# Side-chain swaps in a nanobody against an Oscillatoriales nuclease

The target is a nuclease from Oscillatoriales: MNLTNLEIFEQLHEAVKGLLWMSESDYTFEALIWEFGEKISLDNEVVLKITKHSLDTPVKVIEFDSFFQWAITPKNWHNSEDADTVNRYQELVRIMKQYLSDLKVYKVGEIEIDVYIIGKTDVGDYAGLATVSIET

The starting nanobody, numbered sequentially rather than by an antibody scheme: EVQLVESGGGVVQPGGSLRLSCAASGFRLIYNDMSWVRQAPGKGPEWVSSISFDGSSKLYADSVKGRFTISRDNSKNTLYLQMNSLRPEDTALYYCAKEGVLRSGLQYSSQGTLVTVSS

Here is the predicted structure of the unmutated complex.
């Protein structure tokens, strides 16, 4: 399905409204679009530059499915609120896979980690989500 | 390079009006929720107003509600704050900020524009 960058942004922005990434502290998600005007392959250096991190900042690349595996998995002890949250994560994953290709997760920094969940749009730009993960 | 440049500040009498502008470059405003923040002399930063990326949602601090209006013109990549019925306590450095959850997103605010309300 061929959505414009704005339409993809609108879908992501709505899908994450009120949703929290739960680590040692909870953080919201920010929808994002990276428009380069030309075909550019993302690598760690490009991510560091566009996100205004020093080039010495550690970057770890995680498979998209691996990153979300815990969040989309129902557990026997989940209450109804937990189950609703899992459903929201499952829908978010479905939306991202529907509109984006080559999905990757860039974890930037240590302890207070800036997380960028990024895929390629049909027109060759990038879209996705940003959040924070606290991992001590 | 991402930049936010504020303008429209100045000296105005109580009860007067000013319109602040925030011109964005290096990114498209339409993909961003935006805020105005102010910092009075000797005080910490105070949130003033926020506007969603498409302008459908606007929020105001109680201290400015009814007097200030936030708006955006995404085709001009510019954010606005219309300030009416100004009071001496509105005296501050006003700056716009790109809303985000990341420390780097919060660093997109800039130099600001000074508003002085005095008789």
């Amino acid at each position: 399905m061929n959505l414009t960058n704005l339409e993809i942004f609108e879908q992501l922005h709505e899908a994450v409204k009120g949703l929290l990434w739960m680590s040692e502290s909870d953080y919201t998600f920010e929808a994002l679009i990276w428009e380069f005007g030309e075909k550019i392959s993302l690598d760690n250096e490009v991510v560091l530059k566009i996100t205004k991190h020093s080039l010495d900042t550690p970057v770890k690349v995680i498979e998209f499915d691996s990153f979300f595996q815990w969040a989309i998995t129902p557990k026997n002890w989940h209450n109804s609120e937990d189950a609703d949250t899992v459903n929201r994560y499952q829908e978010l994953v479905r939306i991202m896979k529907q509109y984006l290709s080559d999905l990757k997760v860039y974890k930037v920094g240590e302890i207070e980690i800036d997380v960028y969940i990024i895929g390629k749009t049909d027109v060759g730009d990038y879209a996705g989500l940003a959040t924070v993960s606290i991992e001590t | 390079e991402v930049q936010l440049v504020e303008s429209g500040g100045g000296v105005v009498q109580p009860g007067g009006s000013l319109r602040l502008s925030c011109a964005a470059s290096g990114f498209r405003l339409i993909y961003n929720d935006m805020s105005w923040v102010r910092q009075a002399p000797g005080k910490g930063p105070e949130w003033v107003s926020s506007i969603s990326f498409d302008g459908s949602s606007k929020l105001y601090a109680d201290s400015v509600k009814g007097r200030f209006t936030i708006s955006r013109d995404n085709s001009k990549n510019t954010l606005y704050l219309q300030m009416n019925s100004l009071r001496p306590e509105d005296t501050a450095l006003y700056y716009c900020a790109k809303e985000g959850v990341l420390r780097s997103g919060l660093q997109y605010s800039s130099q600001g524009t000074l508003v002085t309300v005095s008789s």

Every structure and outcome here is a computed prediction, with nothing measured in a laboratory.

## Mutant 1: Arg28 to Lys, Tyr31 to Gly, Gly100 to Lys, Ser104 to Thr

The nanobody's Arg28 forms a salt bridge with target Glu35. Its Tyr31 hydrogen-bonds to that glutamate and lies against target Asn5, Leu6, Phe9 and Ile33, while Gly100 and Ser104 only graze the nuclease.

Per the model, these swaps probably impair recognition severely, and the starting design remains the running best. No reliable pose emerges; losing the tyrosine ring is a plausible cause.

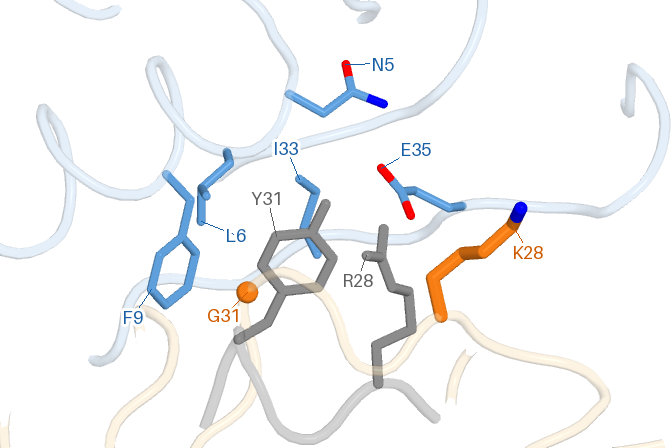
Tyr31 to Gly and Arg28 to Lys near target Phe9 and Glu35, with old side chains gray, new ones orange and target residues blue. Here and below, any dashes link polar atoms that lie close in one sampled model; the text counts only contacts that most of the models share.

## Mutant 2: Arg28 to Tyr, Tyr31 to Lys, Val101 to Lys, Leu102 to Tyr

Arg28 and Tyr31 both engage target Glu35. Val101 rests on target Thr28, and Leu102 on target Asp114, Tyr116, Ala130 and Thr131.

Under this mutant, interaction is predicted to be strongly disfavoured. The nanobody cannot be placed with confidence, perhaps because separate contact patches are disturbed together.

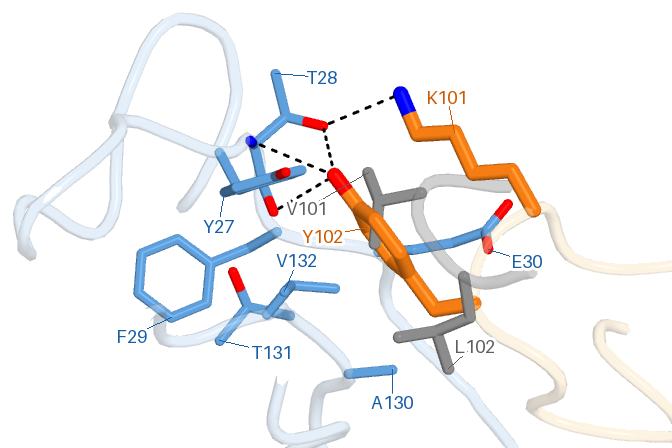
Leu102 to Tyr and Val101 to Lys near target Thr28 and Ala130.

## Mutant 3: Val101 to Lys, Leu102 to Val, Gln107 to Asp

Val101 and Leu102 meet the target strands around Thr28 and Ala130; the nanobody's Gln107 has no stable partner.

For these swaps, predicted binding is lower. Val102 sits against target Glu30, Ala130, Thr131 and Val132, but Lys101 only brushes the nuclease. Looser packing there may contribute.

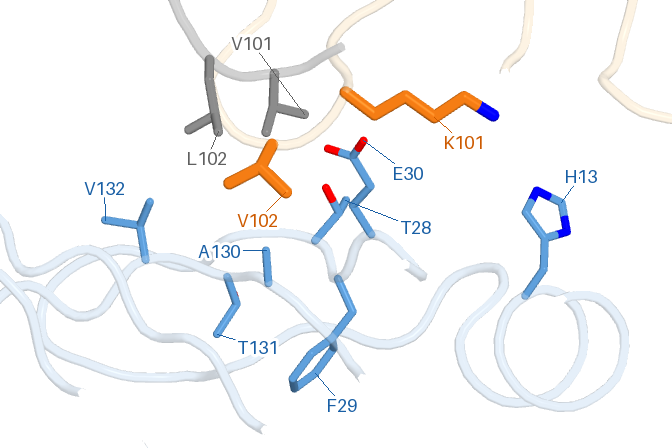
Leu102 to Val and Val101 to Lys near target Thr28 and Glu30, with the old binder laid onto the new pose.

## Mutant 4: Tyr31 to Leu, Phe53 to Thr, Ser104 to Thr

Tyr31 and Phe53 cover a target helix, Phe53 meeting its Phe9, Glu10 and His13. The nanobody's Ser104 is peripheral.

Per the model, the swaps probably weaken recognition greatly. No dependable pose results, suggesting that smaller side chains cannot replace broad aromatic rings on this helix.

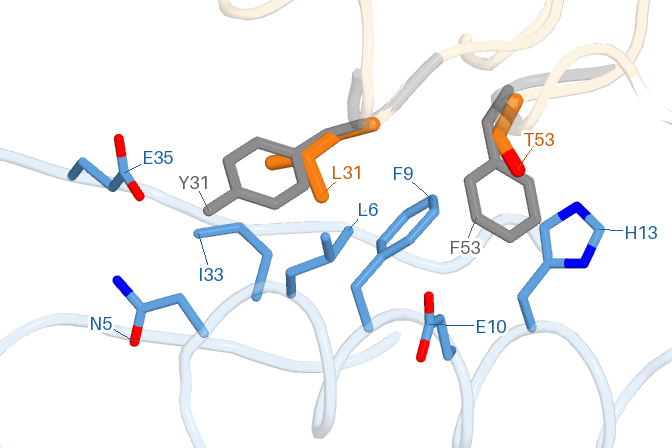
Tyr31 to Leu and Phe53 to Thr, laid onto the earlier pose, near target Leu6, Phe9 and His13.

## Mutant 5: Phe53 to Tyr, Leu102 to Val, Gln107 to Asp

Phe53 lies on the target helix and Leu102 on the strands, while Gln107 makes no lasting contact.

Interaction is expected to be favoured, and this mutant becomes the running best. Tyr53 and Val102 preserve the old packing, and Val102 adds a backbone hydrogen bond to target Glu30. Valine's preference for an extended backbone may help, though no swap is tested alone.

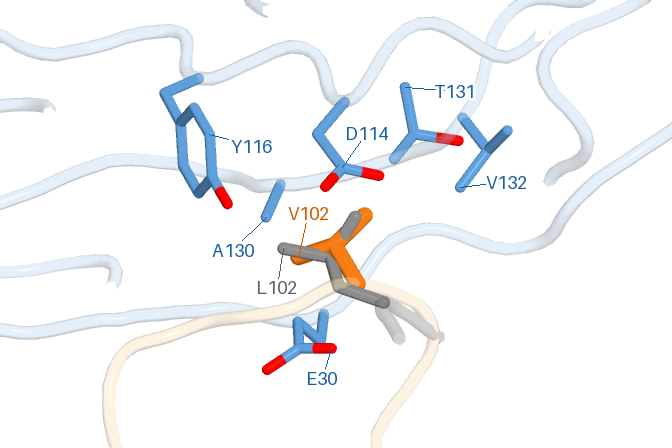
Leu102 to Val near target Glu30, Asp114 and Ala130.

## Mutant 6: Asn32 to Thr, Tyr53 to Arg, Ser104 to Thr, Gly105 to Leu

Tyr53 contacts target Phe9, Glu10 and His13; the other replaced residues merely skim the nuclease.

For this set, computed binding is much lower. Arg53 keeps target Phe9 and forms a salt bridge with Glu10, but no longer covers His13, which also loses its hydrogen bond to nanobody Asp33. The new charge pair apparently cannot repay the lost contacts.

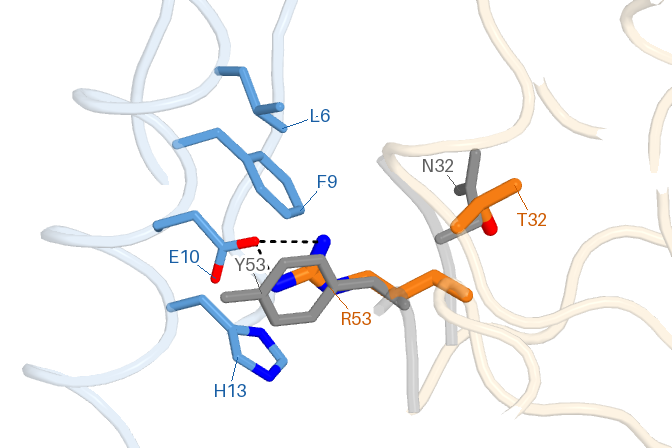
Tyr53 to Arg and Asn32 to Thr near target Phe9, Glu10 and His13.

## Mutant 7: Asp33 to Ser, Ser52 to Asn, Gly100 to Arg, Val101 to Lys

Asp33 hydrogen-bonds to target His13, Ser52 has no stable partner, and Gly100 grazes target Glu30. Val101 touches target Tyr27, Thr28 and Val132, and its backbone bonds to Glu30.

Per the model, these swaps probably enhance recognition, and all enter the running best. The pose shifts. Arg100 forms a salt bridge with target Asp114, while Lys101 lies along target Glu30 and Leu32 and hydrogen-bonds to the Ala31 backbone. Val102 trades target Asp114 and Tyr116 for Tyr27 and Glu30, and Arg103 gains a bond to the backbone of target Glu112. Ser33 and Asn52 make no steady contact, so positive charge facing acidic strands is the likelier explanation.

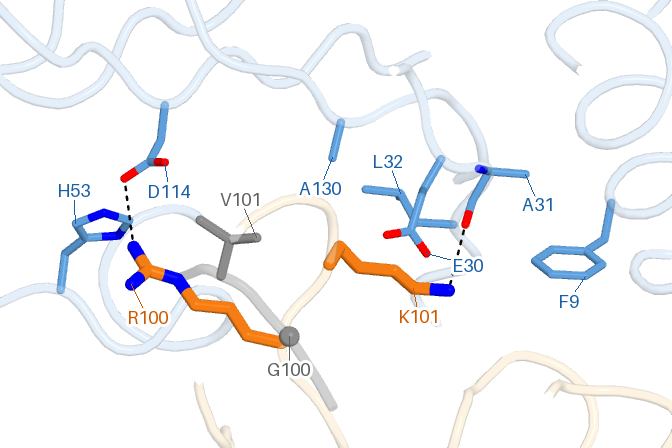
Val101 to Lys and Gly100 to Arg near target Glu30, Ala31 and Asp114, with the old binder laid onto the new pose.

## Mutant 8: Val102 to Met, Asp107 to Phe, Tyr108 to His

Val102 nestles among target Tyr27, Glu30, Ala130 and Thr131. The nanobody's Asp107 and Tyr108 now touch target Lys52.

Under this mutant, modelled interaction is heavily disfavoured. No trustworthy pose remains; methionine may crowd the strands, and phenylalanine removes a charge complementary to the lysine.

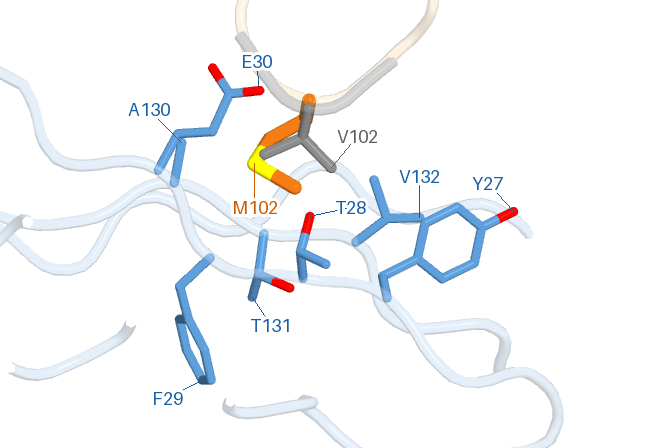
Val102 to Met near target Tyr27, Glu30 and Ala130.

## Mutant 9: Arg103 to His

Arg103 forms salt bridges with target Glu112 and Asp114 and leans on Val132.

For this single swap, predicted binding is far lower. His103 hydrogen-bonds to target Asp114 but loses Glu112, and the nanobody's Arg100 salt bridge and Val102 backbone bond disappear. Histidine, shorter and mostly neutral, seems unable to span the acidic patch.

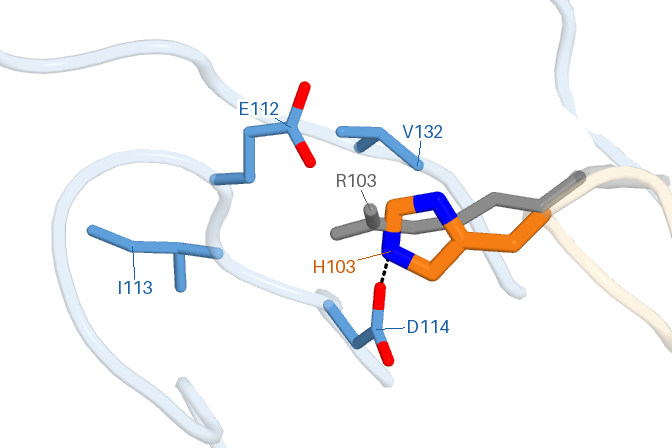
Arg103 to His near target Glu112, Asp114 and Val132.

## Mutant 10: Asp107 to Trp

Asp107 sits against target Lys52.

Per the model, tryptophan probably impairs recognition sharply. Without a reliable pose the cause is uncertain, but a bulky, neutral ring may fit poorly beside the lysine.

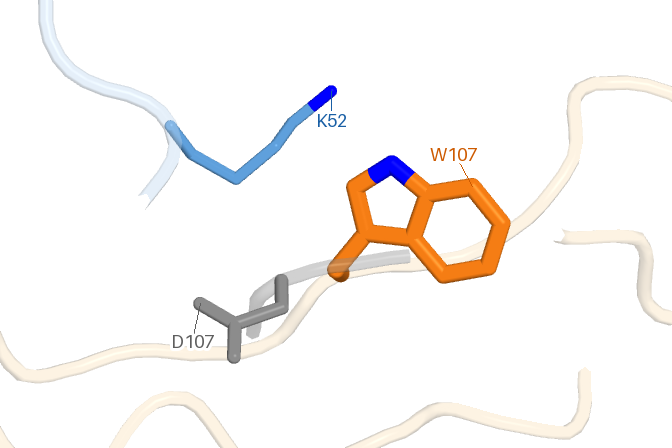
Asp107 to Trp, laid onto the earlier pose, near target Lys52.

## Mutant 11: Arg100 to Leu

Arg100 pairs with target Asp114.

With leucine, interaction is predicted to be strongly disfavoured. Leu100 only grazes target Glu30, while Val102 leaves target Tyr27 and Tyr108 leaves target Lys52. The lost salt bridge may have helped seat the whole loop.

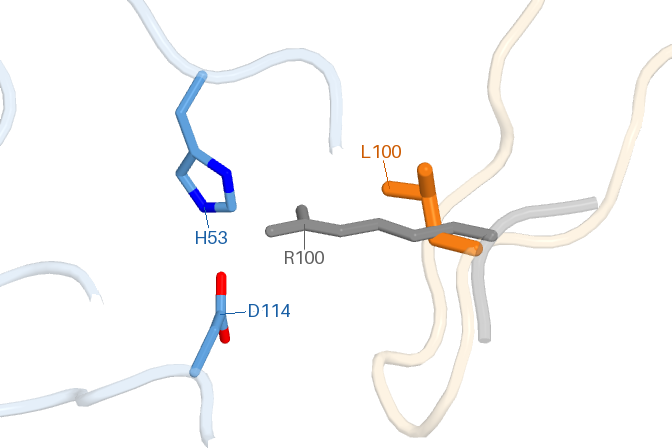
Arg100 to Leu near target His53 and Asp114.

## Mutant 12: Arg100 to Thr, Lys101 to Val, Val102 to Thr, Leu106 to Phe

Arg100, Lys101 and Val102 bond to target Asp114, Ala31 and Glu30 respectively; the nanobody's Leu106 has no stable partner.

For these swaps, modelled binding is lower. Val101 takes over the backbone bond to target Glu30, and Thr102 moves onto target Asp114 and Tyr116. That aspartate loses its salt bridges to nanobody positions 100 and 103, a likely cost.

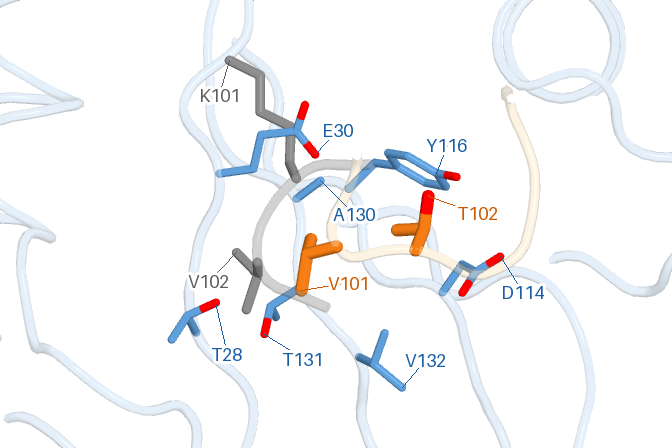
Val102 to Thr and Lys101 to Val near target Glu30 and Asp114, with the old binder laid onto the new pose.

## Mutant 13: Ser33 to Gly, Lys101 to Val, Val102 to Thr, Ser104 to Gly

Lys101 and Val102 hold the target strand at Glu30 and Ala31; neither serine makes steady contact.

Per the model, recognition probably suffers greatly. Val101 touches target Ala130 and Thr102 hydrogen-bonds to target Asp114, but the bonds to Glu30 and Ala31 vanish, as does the nanobody's Arg100 salt bridge. The glycines may also loosen the loops.

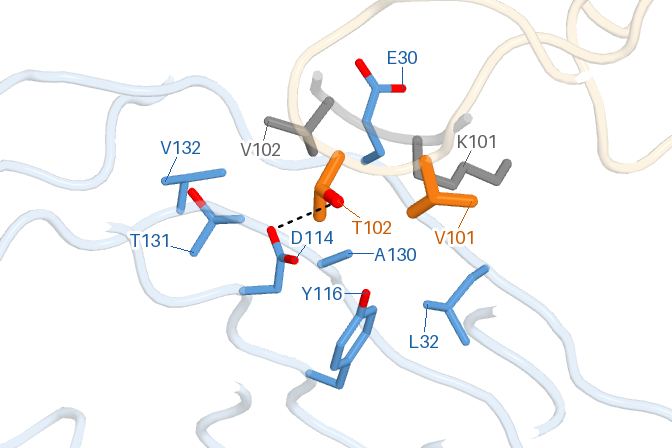
Val102 to Thr and Lys101 to Val near target Glu30, Asp114 and Ala130.

## Mutant 14: Leu106 to Tyr

Leu106 makes no lasting contact with the nuclease.

With tyrosine, interaction is expected to be favoured, and the swap joins the running best. Tyr106 finds no stable partner either, and Asp107 eases away from target Lys52, so the contacts do not explain the gain.

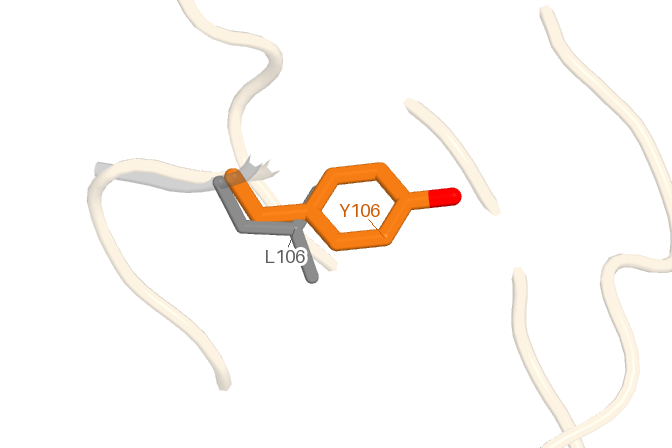
Leu106 to Tyr, with no target residue close enough to draw.

## Mutant 15: Tyr53 to Phe, Lys101 to Val, Asp107 to Val

Tyr53 covers target Phe9 and His13, Lys101 bonds to the backbone of target Ala31, and Asp107 brushes target Lys52.

For this set, computed binding is much lower, with no convincing pose. Valine cannot supply the lysine's side-chain hydrogen bond or charge, although the other swaps may share responsibility.

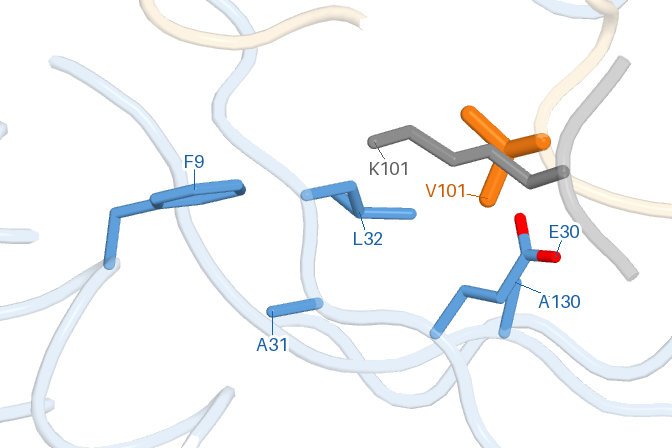
Lys101 to Val near target Glu30, Ala31 and Leu32.

## Mutant 16: Tyr31 to Met, Tyr53 to Leu, Lys101 to Ile

Both tyrosines meet the target helix at Phe9, and Lys101 engages target Glu30 and Ala31.

Per the model, these swaps probably impair recognition severely. The nanobody has no reliable placement, suggesting that hydrophobicity alone cannot replace rings and hydrogen bonds.

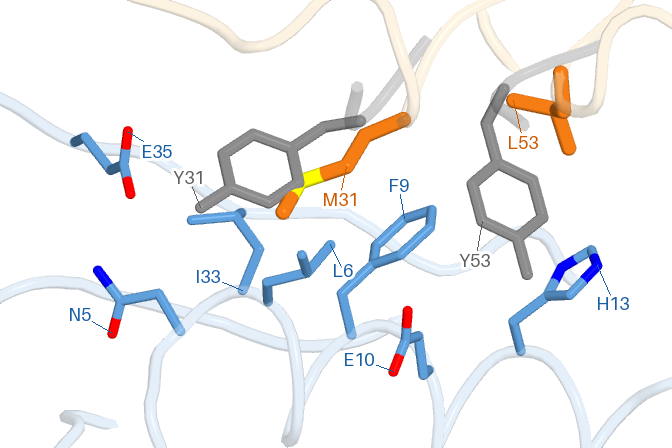
Tyr31 to Met and Tyr53 to Leu near target Phe9, His13 and Glu35.

## Mutant 17: Ser57 to Lys

Ser57 has no steady partner on the target.

Under this mutant, predicted interaction is essentially unaffected, and the running best keeps serine. Lys57 also finds no partner, so added positive charge seems to offer little away from the interface.

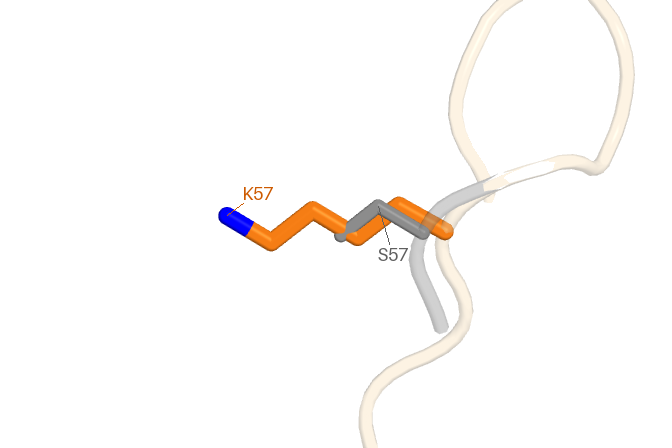
Ser57 to Lys, with no target residue near enough to show.

## Mutant 18: Val102 to Trp

Val102 fits against target Tyr27, Glu30, Ala130, Thr131 and Val132.

For tryptophan, predicted binding is far lower. Trp102 touches target Glu30, Tyr116 and Ala130 but loses the other packing and the backbone bond to Glu30. The ring is probably too large to let the loop lie close.

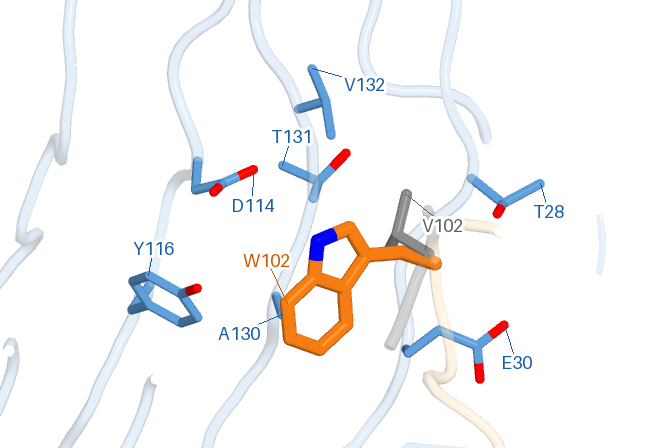
Val102 to Trp near target Glu30, Tyr116 and Ala130.

## The final design

The overall best is mutant 14, which has a confidently modelled interface and is predicted to bind far better than the start. It carries Asp33 to Ser, Ser52 to Asn, Phe53 to Tyr, Gly100 to Arg, Val101 to Lys, Leu102 to Val, Leu106 to Tyr and Gln107 to Asp.

Its sequence: EVQLVESGGGVVQPGGSLRLSCAASGFRLIYNSMSWVRQAPGKGPEWVSSINYDGSSKLYADSVKGRFTISRDNSKNTLYLQMNSLRPEDTALYYCAKERKVRSGYDYSSQGTLVTVSS

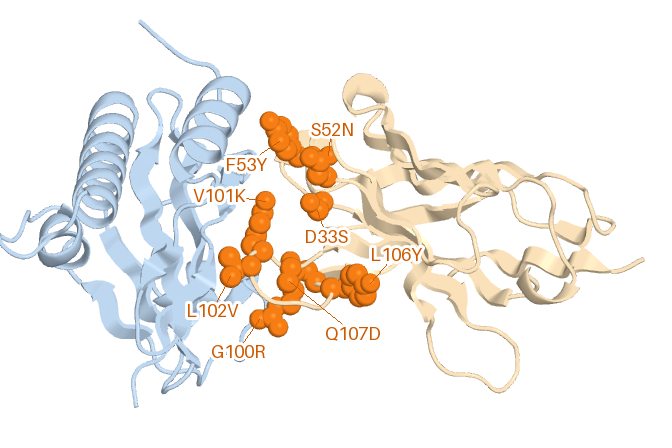
The final complex, with the target pale blue, the binder pale orange and side chains that differ from the start as orange spheres.

## What this target wants from a binder

Against the target helix bearing Leu6, Phe9 and His13, the predictions favour aromatic rings at nanobody positions 31 and 53, although these were only changed alongside other positions. Nearby, Ile30 touches target Leu6, and Arg28 and Tyr31 hold target Glu35.

Against the acidic strands, they favour long, positive side chains around a compact valine. Arg103 pairs with target Glu112 and Asp114, Lys101 reaches the backbone of target Ala31, and Val102 bonds through its backbone to target Glu30. Arg100 is preferred to leucine, though its salt bridge is not among the final design's main contacts. Further along the loop, Tyr108 rests on target Lys52, and Tyr106 helps for reasons unseen.

The predictions argue against stripping the rings that face the helix, neutralising positions 100 or 103, and placing bulky residues at 102 or 107.